Y108 is the residue to notice first on this stretch of the target, an antitermination protein from Acinetobacter. It is a large aromatic side chain on a helix, with K109 beside it and D111 and G112 just beyond. Further along the target's helices come L115, A116, S119, D122, C123, R124 and E126, a run that turns from greasy to charged. R79 sits in a nearby loop, and V11, R12 and M13 form another loop at the edge of the site.

The binder is a 94-residue minibinder made of helices. Its helix 2 supplies much of the contact: S26 and F27 near Y108, E32 and A33 in the middle, N36 and L37 near S119. Helix 3 adds K46 and K53, and the loop after it brings N57, Y59 and D63 to Y108. Structures and outcomes alike are computed: a prediction model judges each interface, and no experiment has tested any of them.

Target sequence: MGVIVEVKPTVRMMQNELAQWGKWARHASYNPSELTYTSHTYGLMRLKEGVKSSGVQVVLDDDALIAIDHLVTQLKFSRPDLFQWIEFHYLKGIPIAVLANQTKIARYKIDGYLLAAESWLDCRLEEIIKINNC

Starting binder sequence: SLEKEMEAYSKQALKNLEKLAKAHPSFEGNFEAFSNLFVKSGSPEKAFQVLKKLINNDYDEEDDAMKNPEVKKLLKKLKKILKKLEKIIEALNQ

Predicted complex (target, then binder):
Amino acid sequence: MGVIVEVKPTVRMMQNELAQWGKWARHASYNPSELTYTSHTYGLMRLKEGVKSSGVQVVLDDDALIAIDHLVTQLKFSRPDLFQWIEFHYLKGIPIAVLANQTKIARYKIDGYLLAAESWLDCRLEEIIKINNC
Amino acid sequence: SLEKEMEAYSKQALKNLEKLAKAHPSFEGNFEAFSNLFVKSGSPEKAFQVLKKLINNDYDEEDDAMKNPEVKKLLKKLKKILKKLEKIIEALNQ
């Protein structure tokens, strides 16, 4: 059974954008002209072996995806607990039901961690967008 | 105005979410998310979605959080606030 990322083009926290970022990051790891290090490629190859394809299409431009990647990196350093959930669900593409079963953490708790991570990123991306649109 | 009502109910939701997170740590993420969106981003519409997801979760009655009477009381309060916000947001979208 595949991972289905629900895409809703309404007023929502970065869920669609993070799904696109995750798919882009997985594909970038297999395109060496866009990678920084070969050691990254080995780790990301293992990620792709465990990831089901998502239904989202990557339509964000590279500048937007790079901005999201930088914010996810900032989350990793300041809130590694929240970053872990972004990595599992969006980068590795693991469905919440599978995460709940593997971790023994109730679905609603994982939803809460993801919402905290998503809102953390959303606040900061809006700030970047406002500055760049000046 | 509808915007003033939305802000007032969102402030009530924020206070009750803080109490909920204090009553049980499983809800700290929901409180943080709502606070980020309502307070930092100034978007009660985005914060409303956090509240909606919280209330619409399928909770297992055997979960430790669901055995806490304060948690149940606060979720009931938050459900009432959610219904008020739903009506306001519907009216604003007409």

Each variant below is made from the current lead, which at first is the starting binder, and is ranked against it.

The first variant is E32K. In the starting binder, E32 sits mid-helix 2, forms a salt bridge with the target's R79 and rests against A116. The variant ranks far lower, so E32 stays. K32 now places a positive charge close to R79, also positive, and the contact with A116 is gone. The binder's D63 picks up a salt bridge with the target's K109, but that doesn't rescue the ranking. Repulsion where there was attraction is the likely reason.

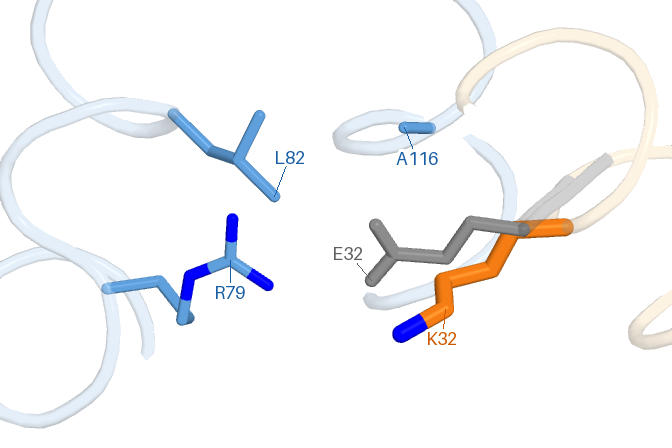
E32K on the binder, with target residues R79, L82 and A116; the old side chain is gray, the new one orange and the target blue. Here and below, any dashes link polar atoms that lie close in one sampled model; the text counts only contacts that most of the models share.

The next change is K46R, on helix 3. K46 reaches two acidic target residues, D122 and E126, and makes salt bridges with both. Arginine carries the same positive charge on a bulkier, flatter end group. This variant ranks lower, and K46 is kept. Both salt bridges are still there in the model, so the listed contacts don't explain the drop. All that can be said is that keeping the charge isn't enough by itself.

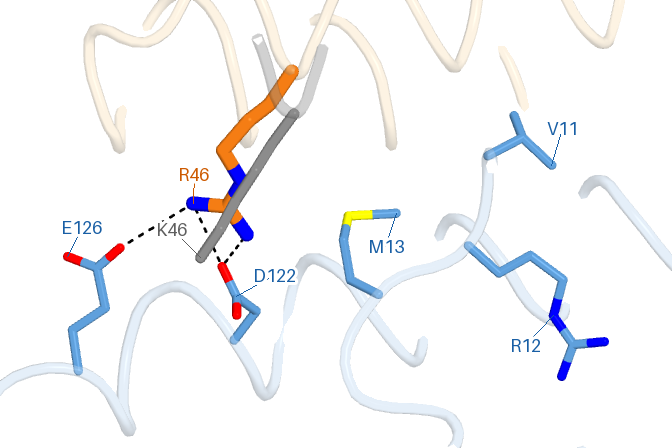
K46R on the binder, with target residues V11, R12, M13, D122 and E126.

At the same position, K46F swaps the charged side chain for an aromatic one. What is at stake is again the pair of salt bridges to the target's D122 and E126. The variant ranks lower than the current lead, which remains the starting binder. F46 turns up against R12 instead, and the binder's D63 gains a salt bridge with K109. Phenylalanine has no charge to offer the two acids, which probably accounts for at least part of the loss.

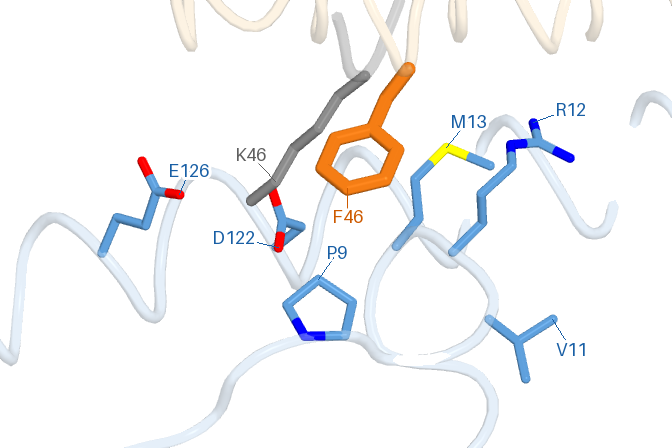
K46F on the binder, with target residues P9, V11, R12, M13, D122 and E126.

A33S is a small change in size but not in character. A33 lies on the face of helix 2 that meets the target, with its methyl group against L115. Serine adds a hydroxyl. The result ranks far lower, and A33 stays in place. S33 still touches L115, and the binder's K40 even gains a contact with C123, so the contact list shows no obvious damage. A plausible reason is that a polar hydroxyl is poorly matched to a greasy leucine.

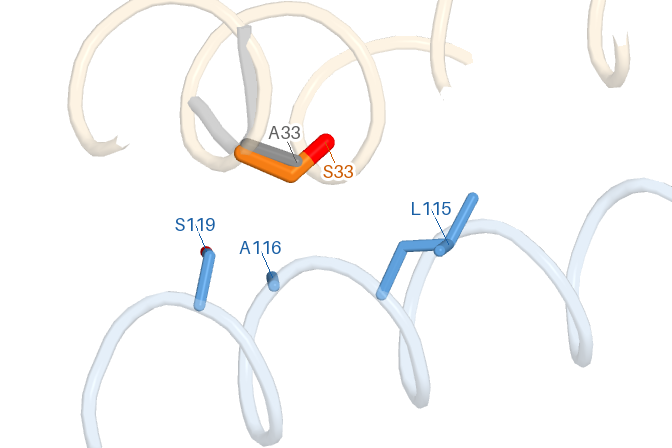
A33S on the binder, with target residues L115, A116 and S119.

One turn earlier on helix 2 is G29, which has no side chain and makes only slight contact with the target's G112 and A116. The change is G29A, which adds a single methyl group. This variant ranks higher, and it becomes the current lead, so every later variant carries A29. The new methyl rests against G112 and Y113, and the binder's K53 gains a contact with L115. The likely reason is simple: a small nonpolar group adds contact where there was almost none.

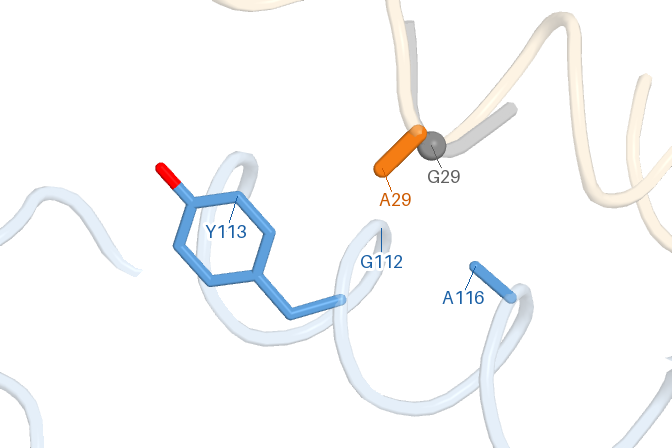
G29A on the binder, with target residues G112, Y113 and A116.

L37I keeps the same atoms and moves the branch point of the side chain. L37 sits towards the far end of helix 2, where in the current lead it touches the target's S119. The variant ranks far lower, and leucine is retained. I37 contacts both M13 and S119, which on paper is no poorer than before. The contacts therefore don't explain the result; the different shape of isoleucine may matter, but nothing in the model pins that down.

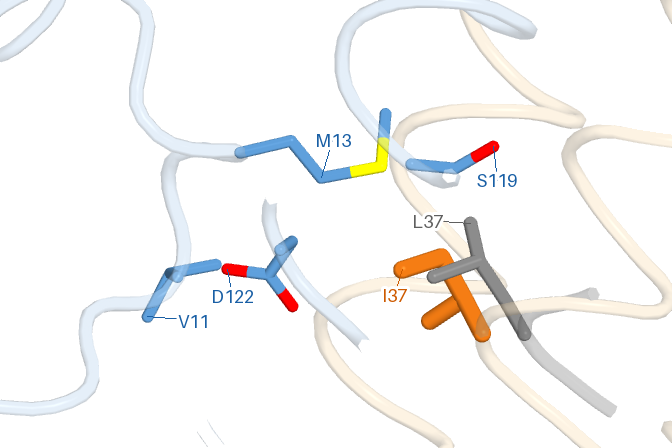
L37I on the binder, with target residues V11, M13, S119 and D122.

Back at position 32, E32L replaces the acid with a greasy side chain of similar length. E32 still holds its salt bridge with the target's R79 and its contact with A116. The variant ranks far lower, leaving the lead unchanged. L32 comes only loosely near R79, L82, A116 and S119, while the binder's S26 gains a hydrogen bond with K109. Leucine can't pair with a positive charge, and its light contacts with the surroundings probably don't make up for that.

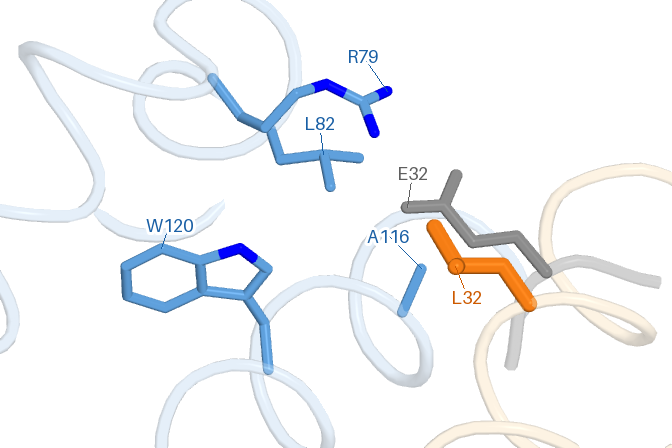
E32L on the binder, with target residues R79, L82, A116 and W120.

E32D keeps the negative charge but shortens the side chain by one carbon. The contacts to preserve are the same two, with the target's R79 and A116. It ranks lower than the current lead, and E32 stays once more. D32 has only a faint contact with R79; neither the salt bridge nor the contact with A116 survives. The inference is that the right charge also needs the reach of glutamate.

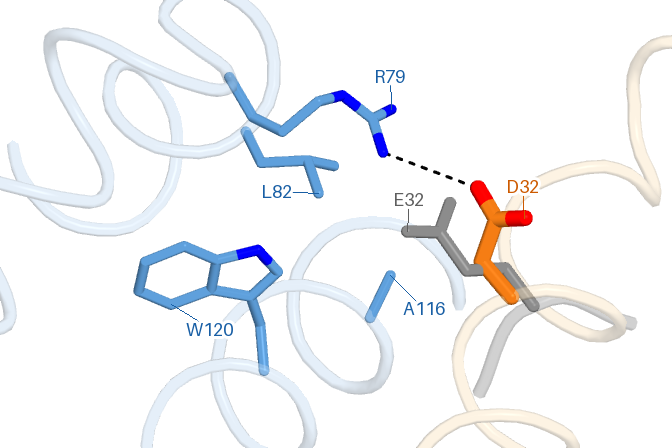
E32D on the binder, with target residues R79, L82, A116 and W120.

D63W moves to the loop after helix 3. D63 makes a hydrogen bond with the target's Y108 and lies against its side chain. Tryptophan is aromatic, like Y108, but much larger than aspartate and uncharged. The variant ranks far lower, and D63 is kept. The model no longer settles on a trustworthy placement for the complex, so there are no new contacts to read. Tryptophan's bulk may be too much for this spot, though without a reliable structure that stays a guess.

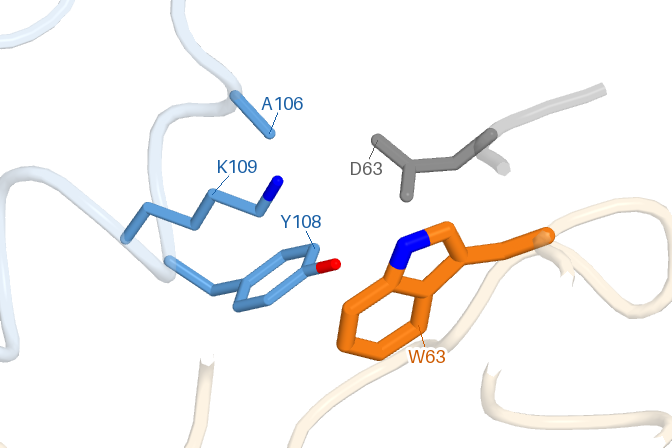
D63W on the binder, with target residues A106, Y108 and K109.

N30F is next to A29 on helix 2. N30 is polar and only just meets the target's G112. Phenylalanine is larger, aromatic and nonpolar. This variant ranks higher and becomes the current lead, which now carries A29 and F30 together. F30 lies against Y108, D111, G112 and L115. Elsewhere on the binder, S26 gains a hydrogen bond with Y108 and N57 gains one with D111. A broad aromatic face filling space beside Y108 and L115 is the likely source of the gain.

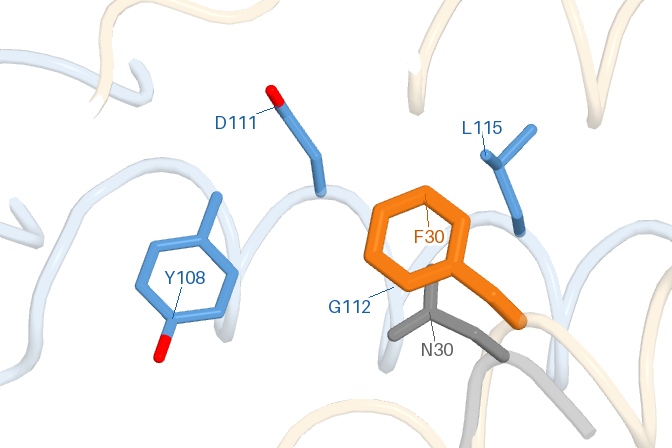
N30F on the binder, with target residues Y108, D111, G112 and L115.

E45D takes one carbon out of an acidic side chain on helix 3. E45 is at the rim of the interface, where it has only a passing contact with the target's V11. The variant ranks level with the current lead, so E45 is left as it is. D45 keeps the same marginal contact. With so little resting on this side chain, a small change in its length probably has little to disturb.

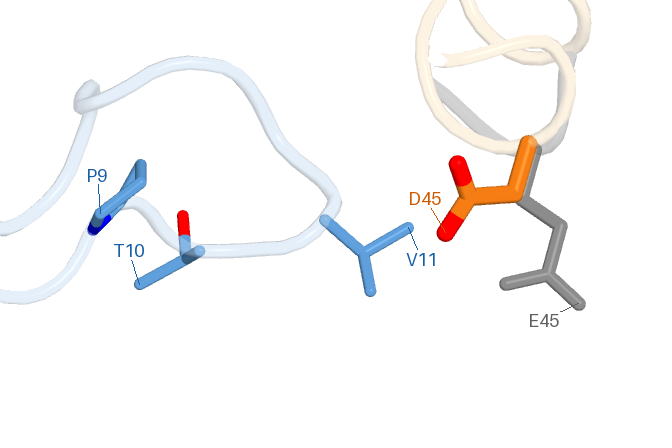
E45D on the binder, with target residues P9, T10 and V11.

Y59L returns to the target's tyrosine. Y59, in the loop after helix 3, lies against Y108, and the change removes both its aromatic ring and its hydroxyl. The two binders rank about equally, and Y59 is retained. L59 still covers Y108, while the binder's E45 and K46 each pick up a contact with V11. Leucine is greasy enough to keep the contact with the tyrosine, which may be most of what this position provides.

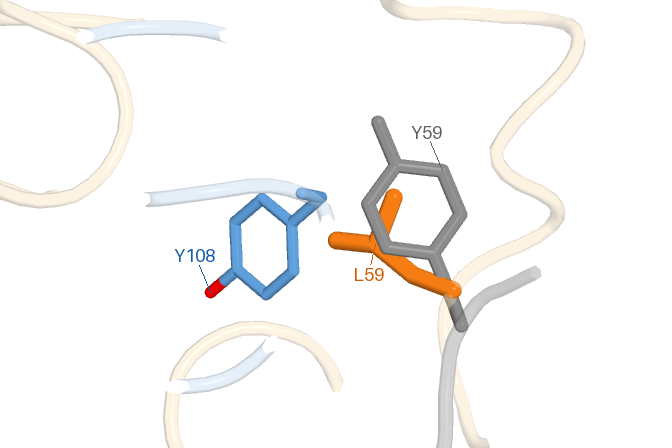
Y59L on the binder, with target residue Y108.

Y59F is a narrower test of the same residue: the ring stays and only the hydroxyl goes. Y59 touches the target's Y108, with no hydrogen bond between them in the model. Here too the ranking hardly moves, and the lead stands. F59 remains against Y108. The hydroxyl apparently contributes little, which fits its lack of a modelled partner on the target.

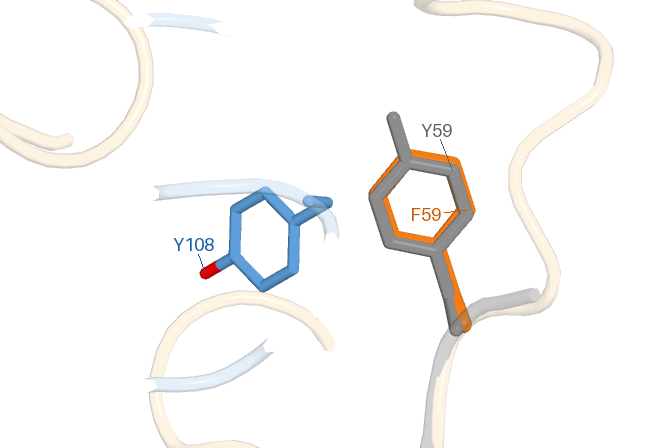
Y59F on the binder, with target residue Y108.

K53E reverses a charge on helix 3. K53 rests against the target's D111 and L115 in the current lead. Glutamate brings a negative charge towards an aspartate. Even so, the variant ranks about the same, and K53 stays. E53 does sit close to D111 with a like charge, but it keeps its contact with L115. Perhaps that surviving contact offsets the repulsion; in any case, charge seems to count for less here than at position 32.

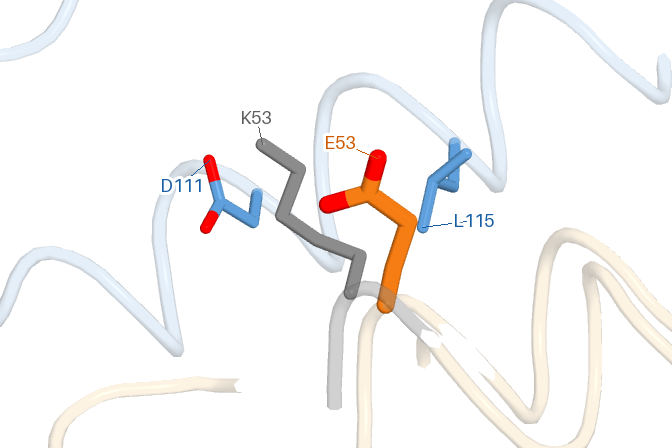
K53E on the binder, with target residues D111 and L115.

N57S shortens a polar side chain in the loop after helix 3. N57 touches the target's Y108 and makes a hydrogen bond with D111. The variant is ranked on a par with the current lead, and N57 remains. S57 has only light contact with Y108 and D111, and the hydrogen bond is gone, while the binder's E45 and K46 gain contacts with V11. Those may compensate, or the hydrogen bond may be worth little; the model doesn't separate the two.

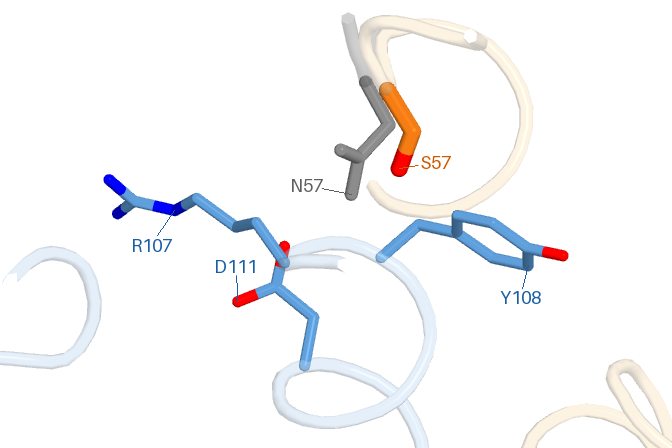
N57S on the binder, with target residues R107, Y108 and D111.

F27M exchanges an aromatic side chain on helix 2 for a flexible, nonpolar one. F27 lies against the target's Y108. There is no clear difference in rank, so F27 is kept. M27 holds the same contact with Y108. As with Y59L, a nonpolar side chain of reasonable size seems to serve here whether or not it has a ring.

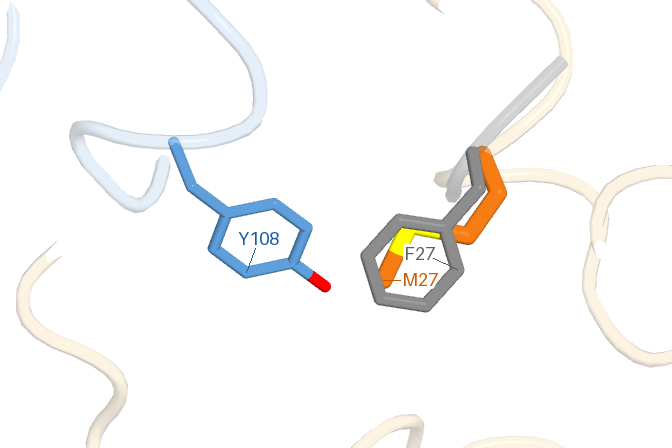
F27M on the binder, with target residue Y108.

S26A removes a hydroxyl near the start of helix 2. S26 makes a hydrogen bond with the target's Y108 and touches both Y108 and K109. The variant ranks on a level with the current lead, which doesn't change. A26 keeps its contacts with Y108 and K109 and loses only the hydrogen bond. That bond therefore seems to add little to the predicted interface, perhaps because the surrounding contacts remain.

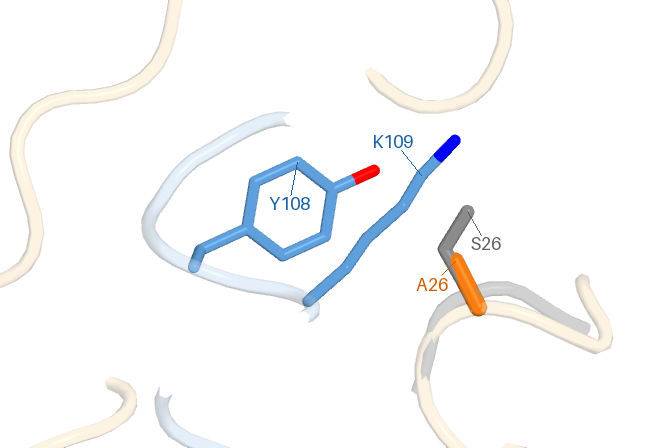
S26A on the binder, with target residues Y108 and K109.

F30R puts a long, positively charged side chain where the current lead has a phenylalanine against the target's Y108, D111, G112 and L115. The variant ranks lower, and F30 stays. R30 forms a salt bridge with D111 and a hydrogen bond to the backbone of Y108, and the binder's K53 also gains a salt bridge with D111. Against that, contact with the side chains of Y108 and L115 is lost, as are the hydrogen bonds from S26 and N57. The new charge pairing probably doesn't repay the lost nonpolar contact.

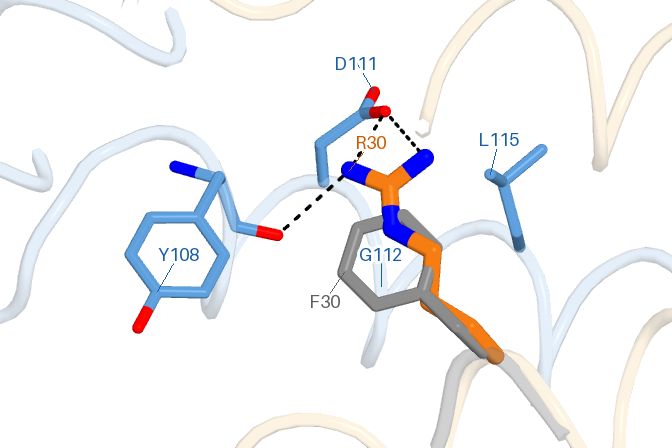
F30R on the binder, with target residues Y108, D111, G112 and L115.

F30E places a negative charge at the same position, where F30 covers Y108, D111, G112 and L115 on the target. This variant ranks far lower, and the phenylalanine is kept. E30 has no more than a glancing contact with G112. Around it, the binder's S26 loses its hydrogen bond with Y108, F27 its contact with Y108 and E32 its contact with A116. An acid beside D111 is likely to be unwelcome, and it offers nothing greasy to L115.

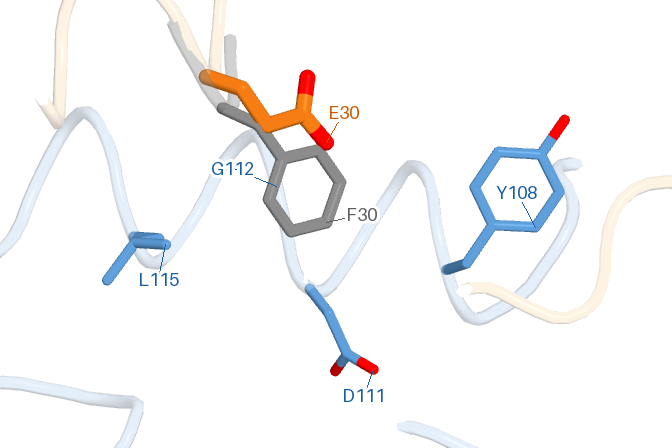
F30E on the binder, with target residues Y108, D111, G112 and L115.

The overall best is therefore the starting binder with G29A + N30F. It ranks far higher than the start, and its modelled interface is a confident one. Each change raised the ranking when it was added, N30F with A29 already in place. Whether the binder really holds the target is unknown.

Final binder sequence: SLEKEMEAYSKQALKNLEKLAKAHPSFEAFFEAFSNLFVKSGSPEKAFQVLKKLINNDYDEEDDAMKNPEVKKLLKKLKKILKKLEKIIEALNQ

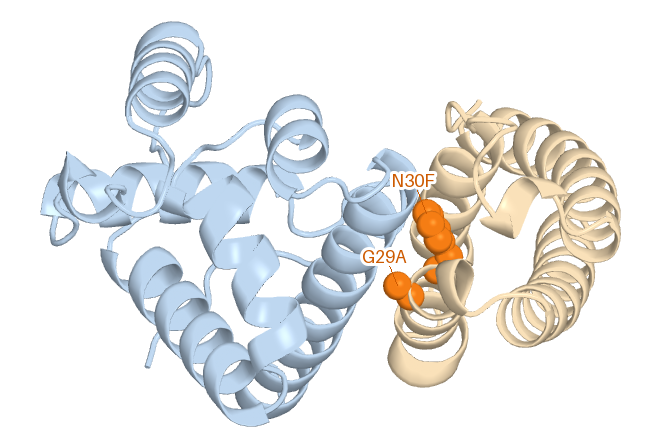
The whole final complex, with the target in pale blue, the binder in pale orange, and the side chains changed from the start, A29 and F30, as orange spheres.

Taken together, the predictions favor a binder that covers the target's Y108 and L115 with nonpolar surface and meets the charges around them with carefully sized partners. Position 30 is the clearest case for a large aromatic side chain: phenylalanine outranks asparagine, arginine and glutamate there, even though arginine finds a salt bridge with D111. Position 29 favors a small methyl group over none, and position 33 favors alanine over serine against L115. At position 37 leucine is preferred to isoleucine, for reasons the contacts don't reveal.

Position 32 needs a negative charge with the full length of glutamate to reach R79. A positive or greasy side chain is strongly disfavored there, and the shorter aspartate also falls short. Position 46 faces D122 and E126 and does best with lysine; arginine ranks lower despite keeping both salt bridges, so matching charge is no guarantee. D63, beside Y108, should not be traded for tryptophan.

Other positions are more forgiving. Around Y108, residues 26, 27, 57 and 59 each accept the substitutions tried with little effect on rank, and so do 45 at the rim and 53 near D111. Hydrogen bonds at 26 and 57 look dispensable in the model. What to avoid is a like charge facing R79, a polar or charged side chain in place of F30, and the assumption that a new salt bridge or hydrogen bond will pay for lost nonpolar contact.